Mutating a minibinder against an Aspergillus DUF7770 domain-containing protein

A tyrosine on a surface loop was the most distinctive residue of this site, with several binder residues gathered around it. It belonged to a DUF7770 domain-containing protein from Aspergillus (the sequence may cover just one domain), the target of a 72-residue minibinder. All structures here were modelled, and each effect on binding was predicted from those models rather than measured.

Target sequence: MSTQQRPFTPIQYIPAKEKDSILNLPISTLSAVAHEPLPKGGNHWSIYLSTSDTDYIRLDMTPSYTVPATVNPGGSKGTLIVSRVDDLRLDTATKVVPLDVRGGLKVIDFVDLLVKEKRYLYEFNDAGQGCRFWVHHQIGLFWDEGLIVDSGQVEEARRAILVMYPEMVEYGLVVGEYYS

Starting binder: SKEFKKKFKELKKLLKNDPDEALDILEEAVDEGDEDAESLYVELPLFVSPETLKTKKQQEKFDKILEKIVSR

The two are predicted to dock like this:
Amino acid sequence: MSTQQRPFTPIQYIPAKEKDSILNLPISTLSAVAHEPLPKGGNHWSIYLSTSDTDYIRLDMTPSYTVPATVNPGGSKGTLIVSRVDDLRLDTATKVVPLDVRGGLKVIDFVDLLVKEKRYLYEFNDAGQGCRFWVHHQIGLFWDEGLIVDSGQVEEARRAILVMYPEMVEYGLVVGEYYS
Amino acid sequence: SKEFKKKFKELKKLLKNDPDEALDILEEAVDEGDEDAESLYVELPLFVSPETLKTKKQQEKFDKILEKIVSR
Repeated sequence: MSTQQRPFTPIQYIPAKEKDSILNLPISTLSAVAHEPLPKGGNHWSIYLSTSDTDYIRLDMTPSYTVPATVNPGGSKGTLIVSRVDDLRLDTATKVVPLDVRGGLKVIDFVDLLVKEKRYLYEFNDAGQGCRFWVHHQIGLFWDEGLIVDSGQVEEARRAILVMYPEMVEYGLVVGEYYS
Repeated sequence: SKEFKKKFKELKKLLKNDPDEALDILEEAVDEGDEDAESLYVELPLFVSPETLKTKKQQEKFDKILEKIVSR
């Protein structure tokens, strides 16, 4: 099926019917999380917002594969997937960096900031790479806007993203592109 | 759950070895309204790259499955 039949939607909620309830969930902490290395790539990184002892909302920037980039040559548009996940997803994590959040925040405070700053309008390169830069860049945004509050944790998370796990070797950031 | 973890491991392994079959199984589960199908799909981007989905047909189906999930 051709993606040209429908307008591309760069943010998706899973479950889609629960968008409003997801956005209204209070957040207790944030974690930057690496999973297994991708074939011929570094670890995939995403952001987990803790909503209970066992439940999370994940903010995951991932390539759409079939929706071509308009500003990143040969690349593809990314989809920010905002989804309910549980703590079993962290069983497969290879690195978890906690990032203390300001009190009183909800999922919407993070998502609205990403929307306001157009950080969801993102494109991967022609190899499907760019998620590590995206997470690295948004951690900086969350710090600058006071949503996360511990500078040492910020430094640790941004440093960890530059390393491939479990081998612990340096792996340079492949930078994606924002579009308008 | 233990059953979900088993389904996930099997799908992940199949995706590496036979991505066409893996995507067919996942699409069928989504079409049938399988409660686990959305959860399984949400995990696949953690393991998927152009090296995994090498053909345009595979990439198109992967994107189509997301569209089906979010259209419900």

In the starting model, target Tyr65 and Thr66 met the binder's helix 4 and the loop leading into it. Binder helix 3 lay across target Ile14, His35, His44, Arg58 and Thr62, while lysines on helix 1 formed salt bridges with target Glu36 and Asp91. All mutations were in the binder, and each round was built on and compared with the best design so far.

1. V70F/R72D ranked far lower than the starting design. Binder Val70, late in helix 4, had rested against target Gln12, and the larger phenylalanine also reached Ile14 and Ile81. At the binder's C terminus, arginine and aspartate both only grazed target Lys17. The extra hydrophobic contact brought no net benefit, and the contacts did not reveal which mutation was responsible.

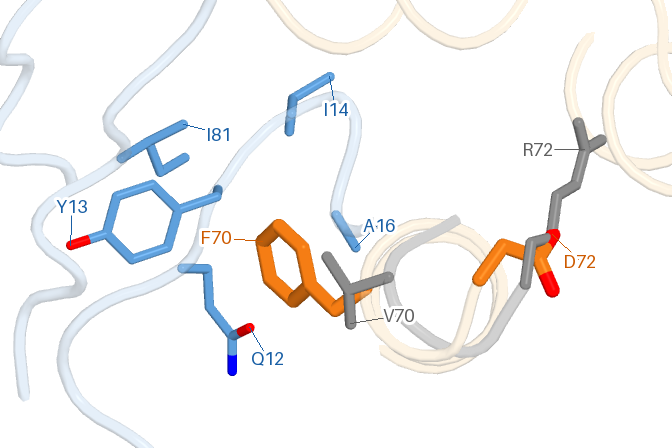
V70F/R72D near target Gln12, Ile14 and Ile81, with old side chains in gray, new ones in orange and target residues in blue. The close-ups each come from a single predicted structure, whose polar contacts are dashed; only those that persist from model to model count as bonds in the text.

2. Q59Y was computed to be strongly unfavorable. The new tyrosine in helix 4 lay against target Tyr65, as the glutamine had. Elsewhere, binder Pro45 lost target Thr62, binder Phe47 lost target Glu36, and binder Ser49 lost its backbone hydrogen bond to target Tyr65. Fitting in the ring may have disturbed the neighboring interface.

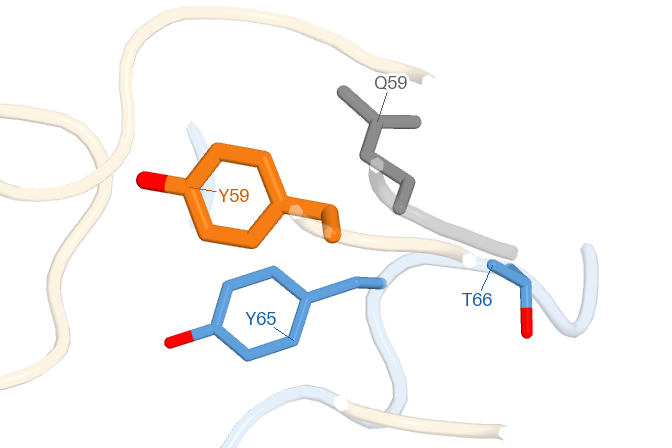
Q59Y beside target Tyr65 and Thr66.

3. E51Y/K64L left the ranking about the same and was not kept. In the binder loop, Glu51 had touched target Pro39 and formed a salt bridge with target Lys40. Tyrosine kept contact with both but gave up the charge pair, which suggested that this salt bridge was dispensable. Binder position 64, in helix 4, had no consistent target contact before or after.

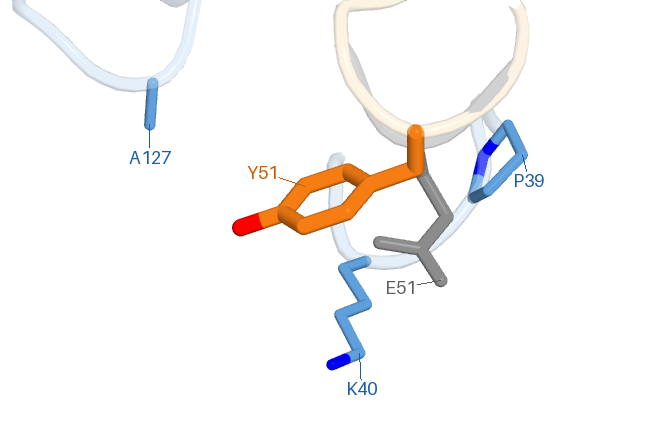
E51Y with target Pro39, Lys40 and Ala127.

4. With V42H/E51Q, the design ranked far lower. Binder Val42 in helix 3 had nestled against target Ile14 and Ser83, with its backbone hydrogen-bonded to target Arg58, but the mutant could not be placed reliably on the target. A bulky, polar histidine may have suited that spot poorly, although its effect was not separated from the loss of charge at binder position 51.

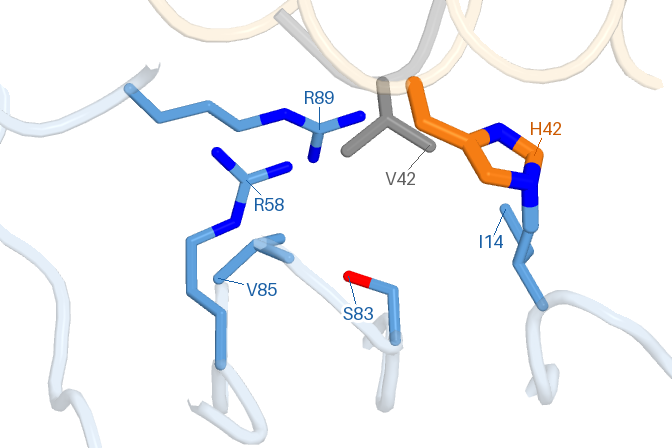
V42H among target Ile14, Arg58 and Ser83.

5. F4E/Q59E was computed to be unfavorable. Binder Phe4 in helix 1 had leaned on target Arg89, whereas the glutamate sat near target Asp86, where like charges probably repelled. Binder Glu59 still touched target Tyr65, but the contacts from binder Leu46 to target Arg58, Phe47 to Glu36 and Ser49 to Tyr65 disappeared. Either mutation could have contributed.

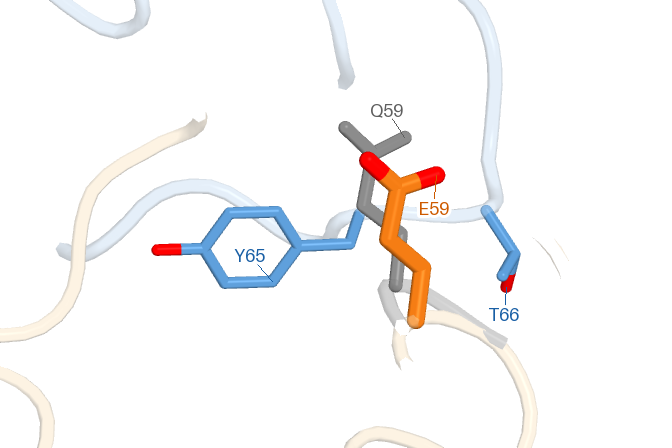
Q59E next to target Tyr65 and Thr66.

6. L46V/D63Y was computed to be roughly neutral and was not carried forward. In helix 3, the shorter valine kept target His35 and His44 but no longer reached Arg58. In helix 4, tyrosine traded the aspartate's hydrogen bonds with target Thr66 for packing against target Phe8, Ser64 and Val67. Binder Leu66 picked up target Ile81, while binder Ser49 and Phe62 lost contacts with target Tyr65, so gains and losses may have cancelled.

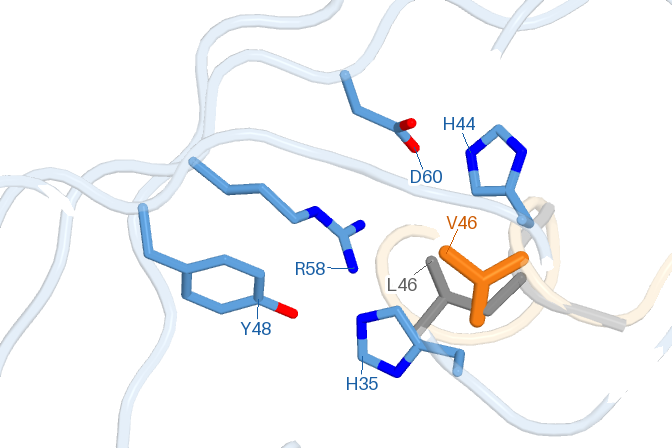
L46V facing target His35, His44 and Arg58.

7. On its own, V42M ranked lower. Methionine preserved the contact with target Ile14 and the backbone hydrogen bond to target Arg58, but lost Ser83, and binder Leu46 came away from that same arginine. Together with round 4, this suggested that compact valine fitted against these target strands better than larger side chains.

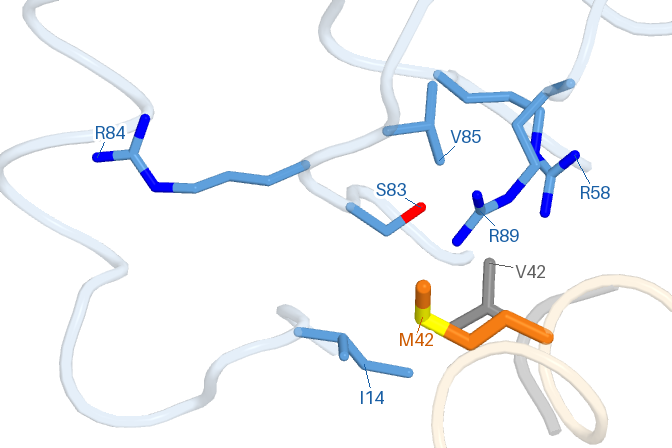
V42M near target Ile14, Arg58 and Ser83.

8. E43Y ranked about level with the starting design, which remained the best design so far. Binder Glu43 in helix 3 had formed salt bridges with target Arg58 and Arg89. Tyrosine instead lay against target Val85 and hydrogen-bonded to the backbone of target Asp86, while binder Pro45 lost target Thr62. The new interactions apparently made up for the old ones.

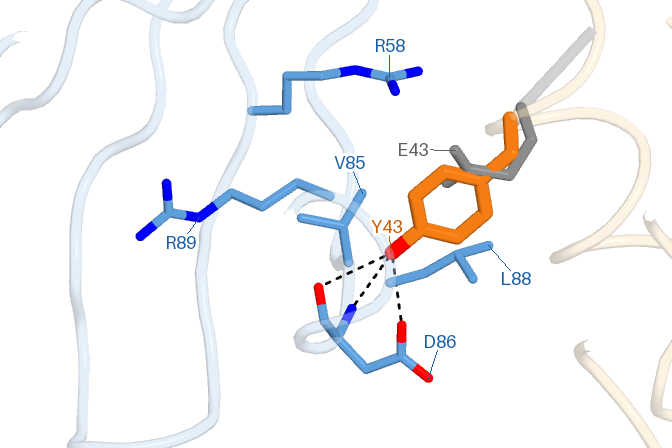
E43Y with target Arg58, Val85, Asp86 and Arg89.

9. The charge reversal D63K was computed to be strongly unfavorable. Binder Asp63 had sat against target Tyr65 and hydrogen-bonded to both the backbone and side chain of target Thr66. With lysine, the model found no dependable binding arrangement. Lysine's side chain cannot accept hydrogen bonds, and it presumably offered no substitute like the aromatic packing of round 6.

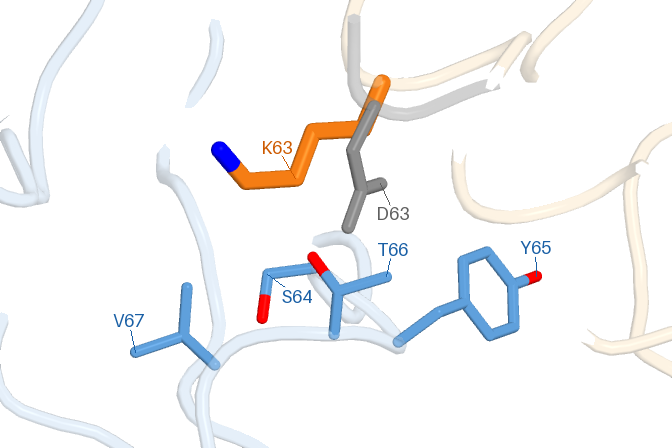
D63K beside target Ser64, Tyr65, Thr66 and Val67.

10. S1G/P50K ranked higher and became the best design so far. In the binder loop, Pro50 had touched target Tyr65, Ala127 and Gly128. Lysine stayed against the tyrosine and added a hydrogen bond to the backbone of target Asp126, although binder Val48 and Ser49 lost their backbone bonds to target Tyr65. The binder's first residue only brushed target Leu88 either way, making the lysine the likelier cause, though it was never tested alone.

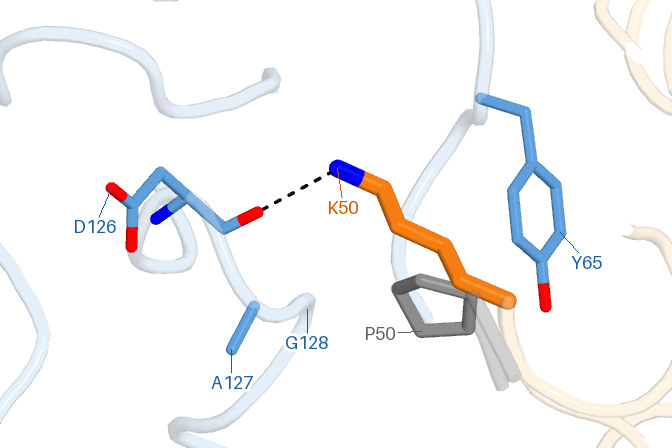
P50K with target Tyr65, Asp126, Ala127 and Gly128.

11. T52A, made on this new background, ranked far lower. Binder Thr52 in the loop had only skimmed target Pro39, and alanine made no lasting contact. Binder Glu51 also lost target Pro39, while binder Val48 regained its backbone bond to target Tyr65. These small changes did not explain so large a drop; perhaps threonine helped to shape the loop.

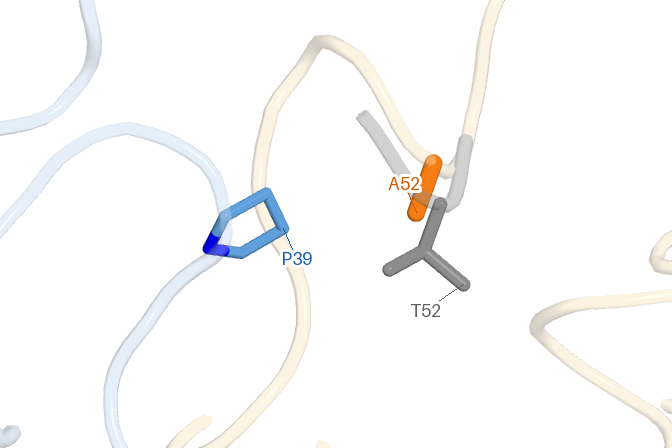
T52A near target Pro39.

12. E51W/Q59W was computed to be highly unfavorable. Binder Trp51 gave up the salt bridge to target Lys40 and reached Ala127, while binder Trp59 touched target Thr66 as well as Tyr65. Meanwhile, binder Leu53 and Phe62 lost target Tyr65, and binder Glu60 lost target Thr66. As in round 2, a ring at position 59 may have displaced its neighbors, but the two tryptophans were not tested separately.

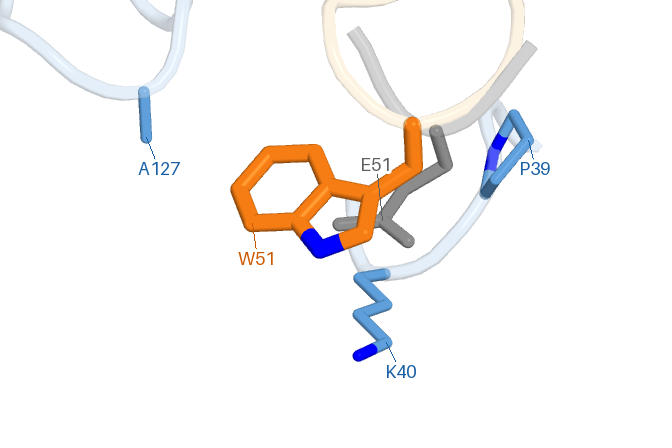
E51W beside target Pro39, Lys40 and Ala127.

13. E38Q/R72Q was computed to be favorable, and both mutations were carried forward. Binder position 38 in helix 3 lay against target Ile14 before and after, and a neutral amide may have suited that hydrophobic neighbor better. The binder's terminal Gln72 made a backbone hydrogen bond to target Lys17, which the like-charged arginine had hardly touched. Binder Val48 also recovered its backbone bond to target Tyr65. Neither mutation could be credited alone.

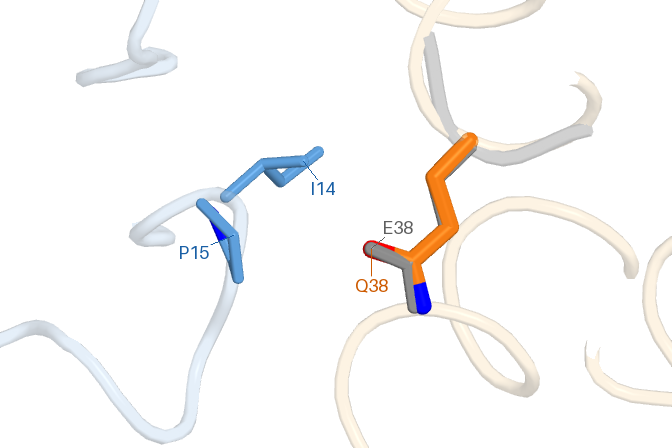
E38Q next to target Ile14 and Pro15.

14. D63S ranked lower. By now binder Asp63 lay along target Ser64, Tyr65 and Thr66, hydrogen-bonding to the backbone of the latter two and to the threonine side chain. Serine kept the side-chain bond but swapped those backbone bonds for one to target Ser64. A small hydroxyl seemed only a partial replacement for the carboxylate.

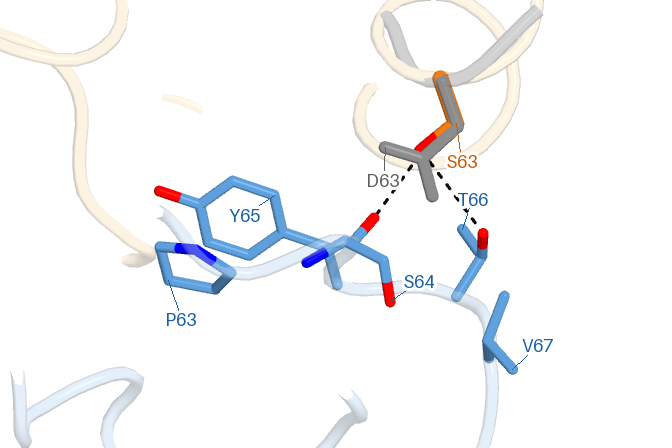
D63S with target Ser64, Tyr65 and Thr66.

15. The pair G1S/V70I was computed to be unfavorable. Neither residue at the binder's N terminus held a steady target contact, and isoleucine met target Gln12 just as valine had. Binder Lys5 even gained contact with target Leu88, so the contacts left this result unexplained.

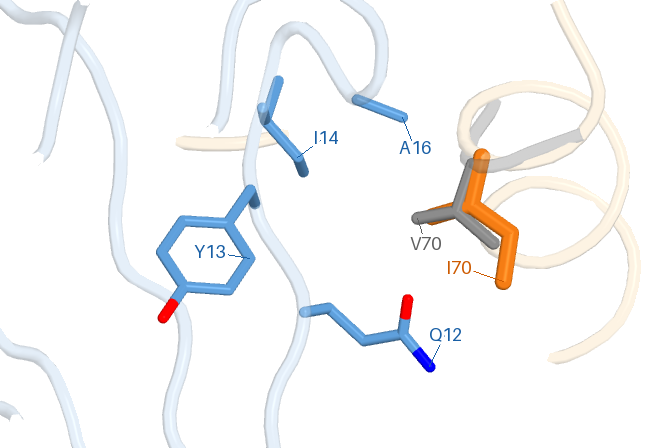
V70I near target Gln12, Tyr13 and Ile14.

16. L53E/E60D ranked far lower. Binder Leu53 in the loop had rested on target Tyr65, a contact that glutamate did not keep, and shortening binder Glu60 in helix 4 left it scarcely reaching target Thr66. The whole binder shifted, losing packing against target Arg89, Thr62 and His35. Putting a charge in place of a hydrophobic partner of the tyrosine was a plausible cause, though not an isolated one.

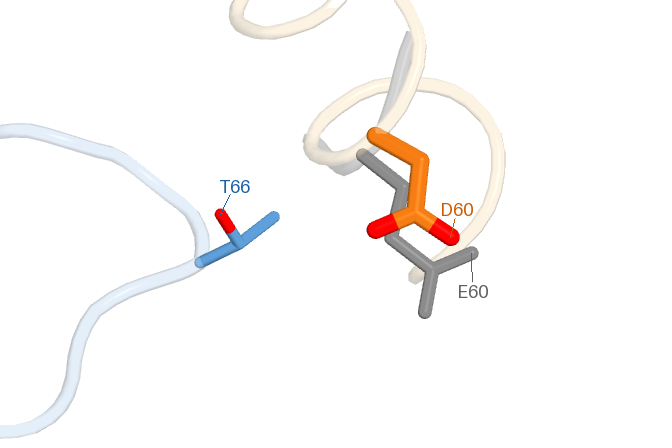
E60D beside target Thr66.

17. P45N ranked higher and was kept. Binder Pro45 in helix 3 had simply touched target Thr62, whereas asparagine hydrogen-bonded to it, and binder Phe47 gained contact with target His35. Giving the threonine a polar partner probably helped, and removing proline may also have let the helix settle.

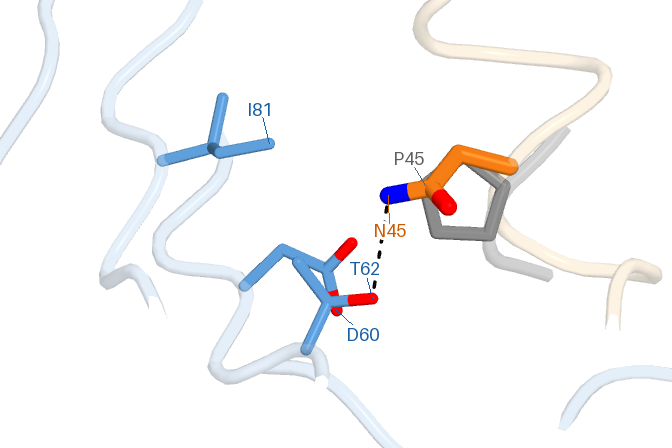
P45N with target Asp60, Thr62 and Ile81.

18. D63K/L66M was computed to be strongly unfavorable. Neither new side chain in helix 4 engaged the target consistently, so the hydrogen bonds of binder Asp63 vanished along with the light touch of binder Leu66 on target Ile14 and Ile81. Binder Val48, Leu53 and Phe62 all lost their packing against target Tyr65. Given round 9, the lysine was probably enough to account for the drop.

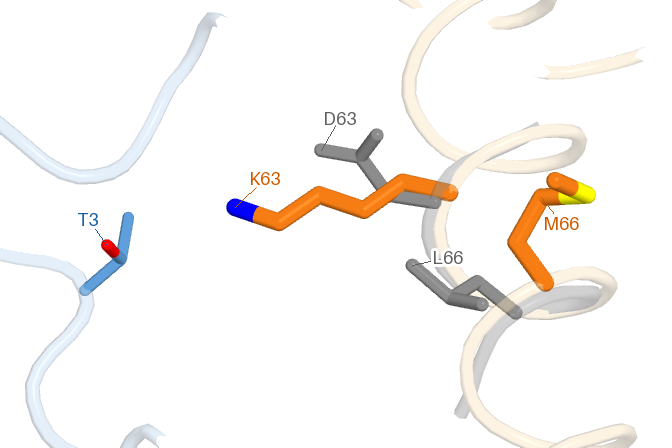
D63K/L66M with target Thr3, showing the old binder superimposed on the new pose.

The best design overall came from round 17 and carried S1G/E38Q/P45N/P50K/R72Q. It ranked far higher than the starting design, and its interface was predicted with confidence.

Final binder: GKEFKKKFKELKKLLKNDPDEALDILEEAVDEGDEDAQSLYVELNLFVSKETLKTKKQQEKFDKILEKIVSQ

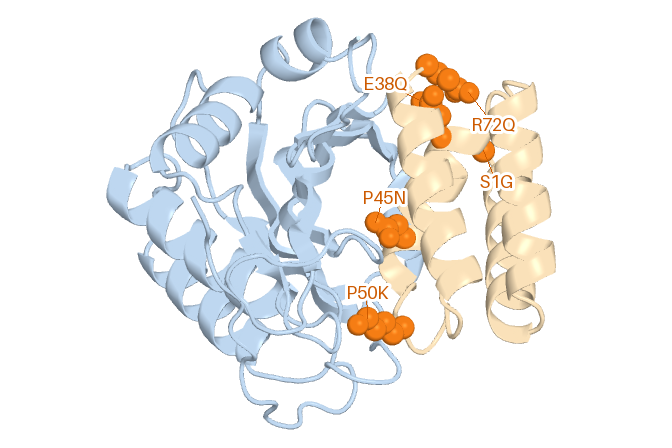
The whole final complex, with the target in pale blue, the binder in pale orange and side chains that differ from the start as orange spheres.

For this target, the predictions favored a binder that surrounded target Tyr65 and hydrogen-bonded to its loop. Binder Val48, Lys50, Leu53, Gln59 and Phe62 supplied the packing, while binder Asp63 bonded to the loop backbone and target Thr66. Serine was a poorer choice at position 63 and lysine a much poorer one, although tyrosine was tolerated alongside L46V.

Along helix 3, the favored binder had a compact Val42 against target Ile14, a hydrogen-bonding Asn45 at target Thr62, and hydrophobic Leu46 and Phe47 around target His35. Binder Lys50, reaching the backbone of target Asp126, and the neutral glutamines at positions 38 and 72 were favored as parts of paired mutations. The salt bridges of binder Glu43 and Glu51 appeared replaceable by tyrosine contacts.

The predictions argued against larger side chains at binder position 42, aromatic rings at 59 and alanine in place of Thr52. On the weaker evidence of paired mutations, they also disfavored enlarging binder Val70, shortening Glu60, and placing acids at positions 4 or 53. A mutated side chain that touched more of the target did not necessarily improve predicted binding, particularly when its neighbors lost their hold on target Tyr65.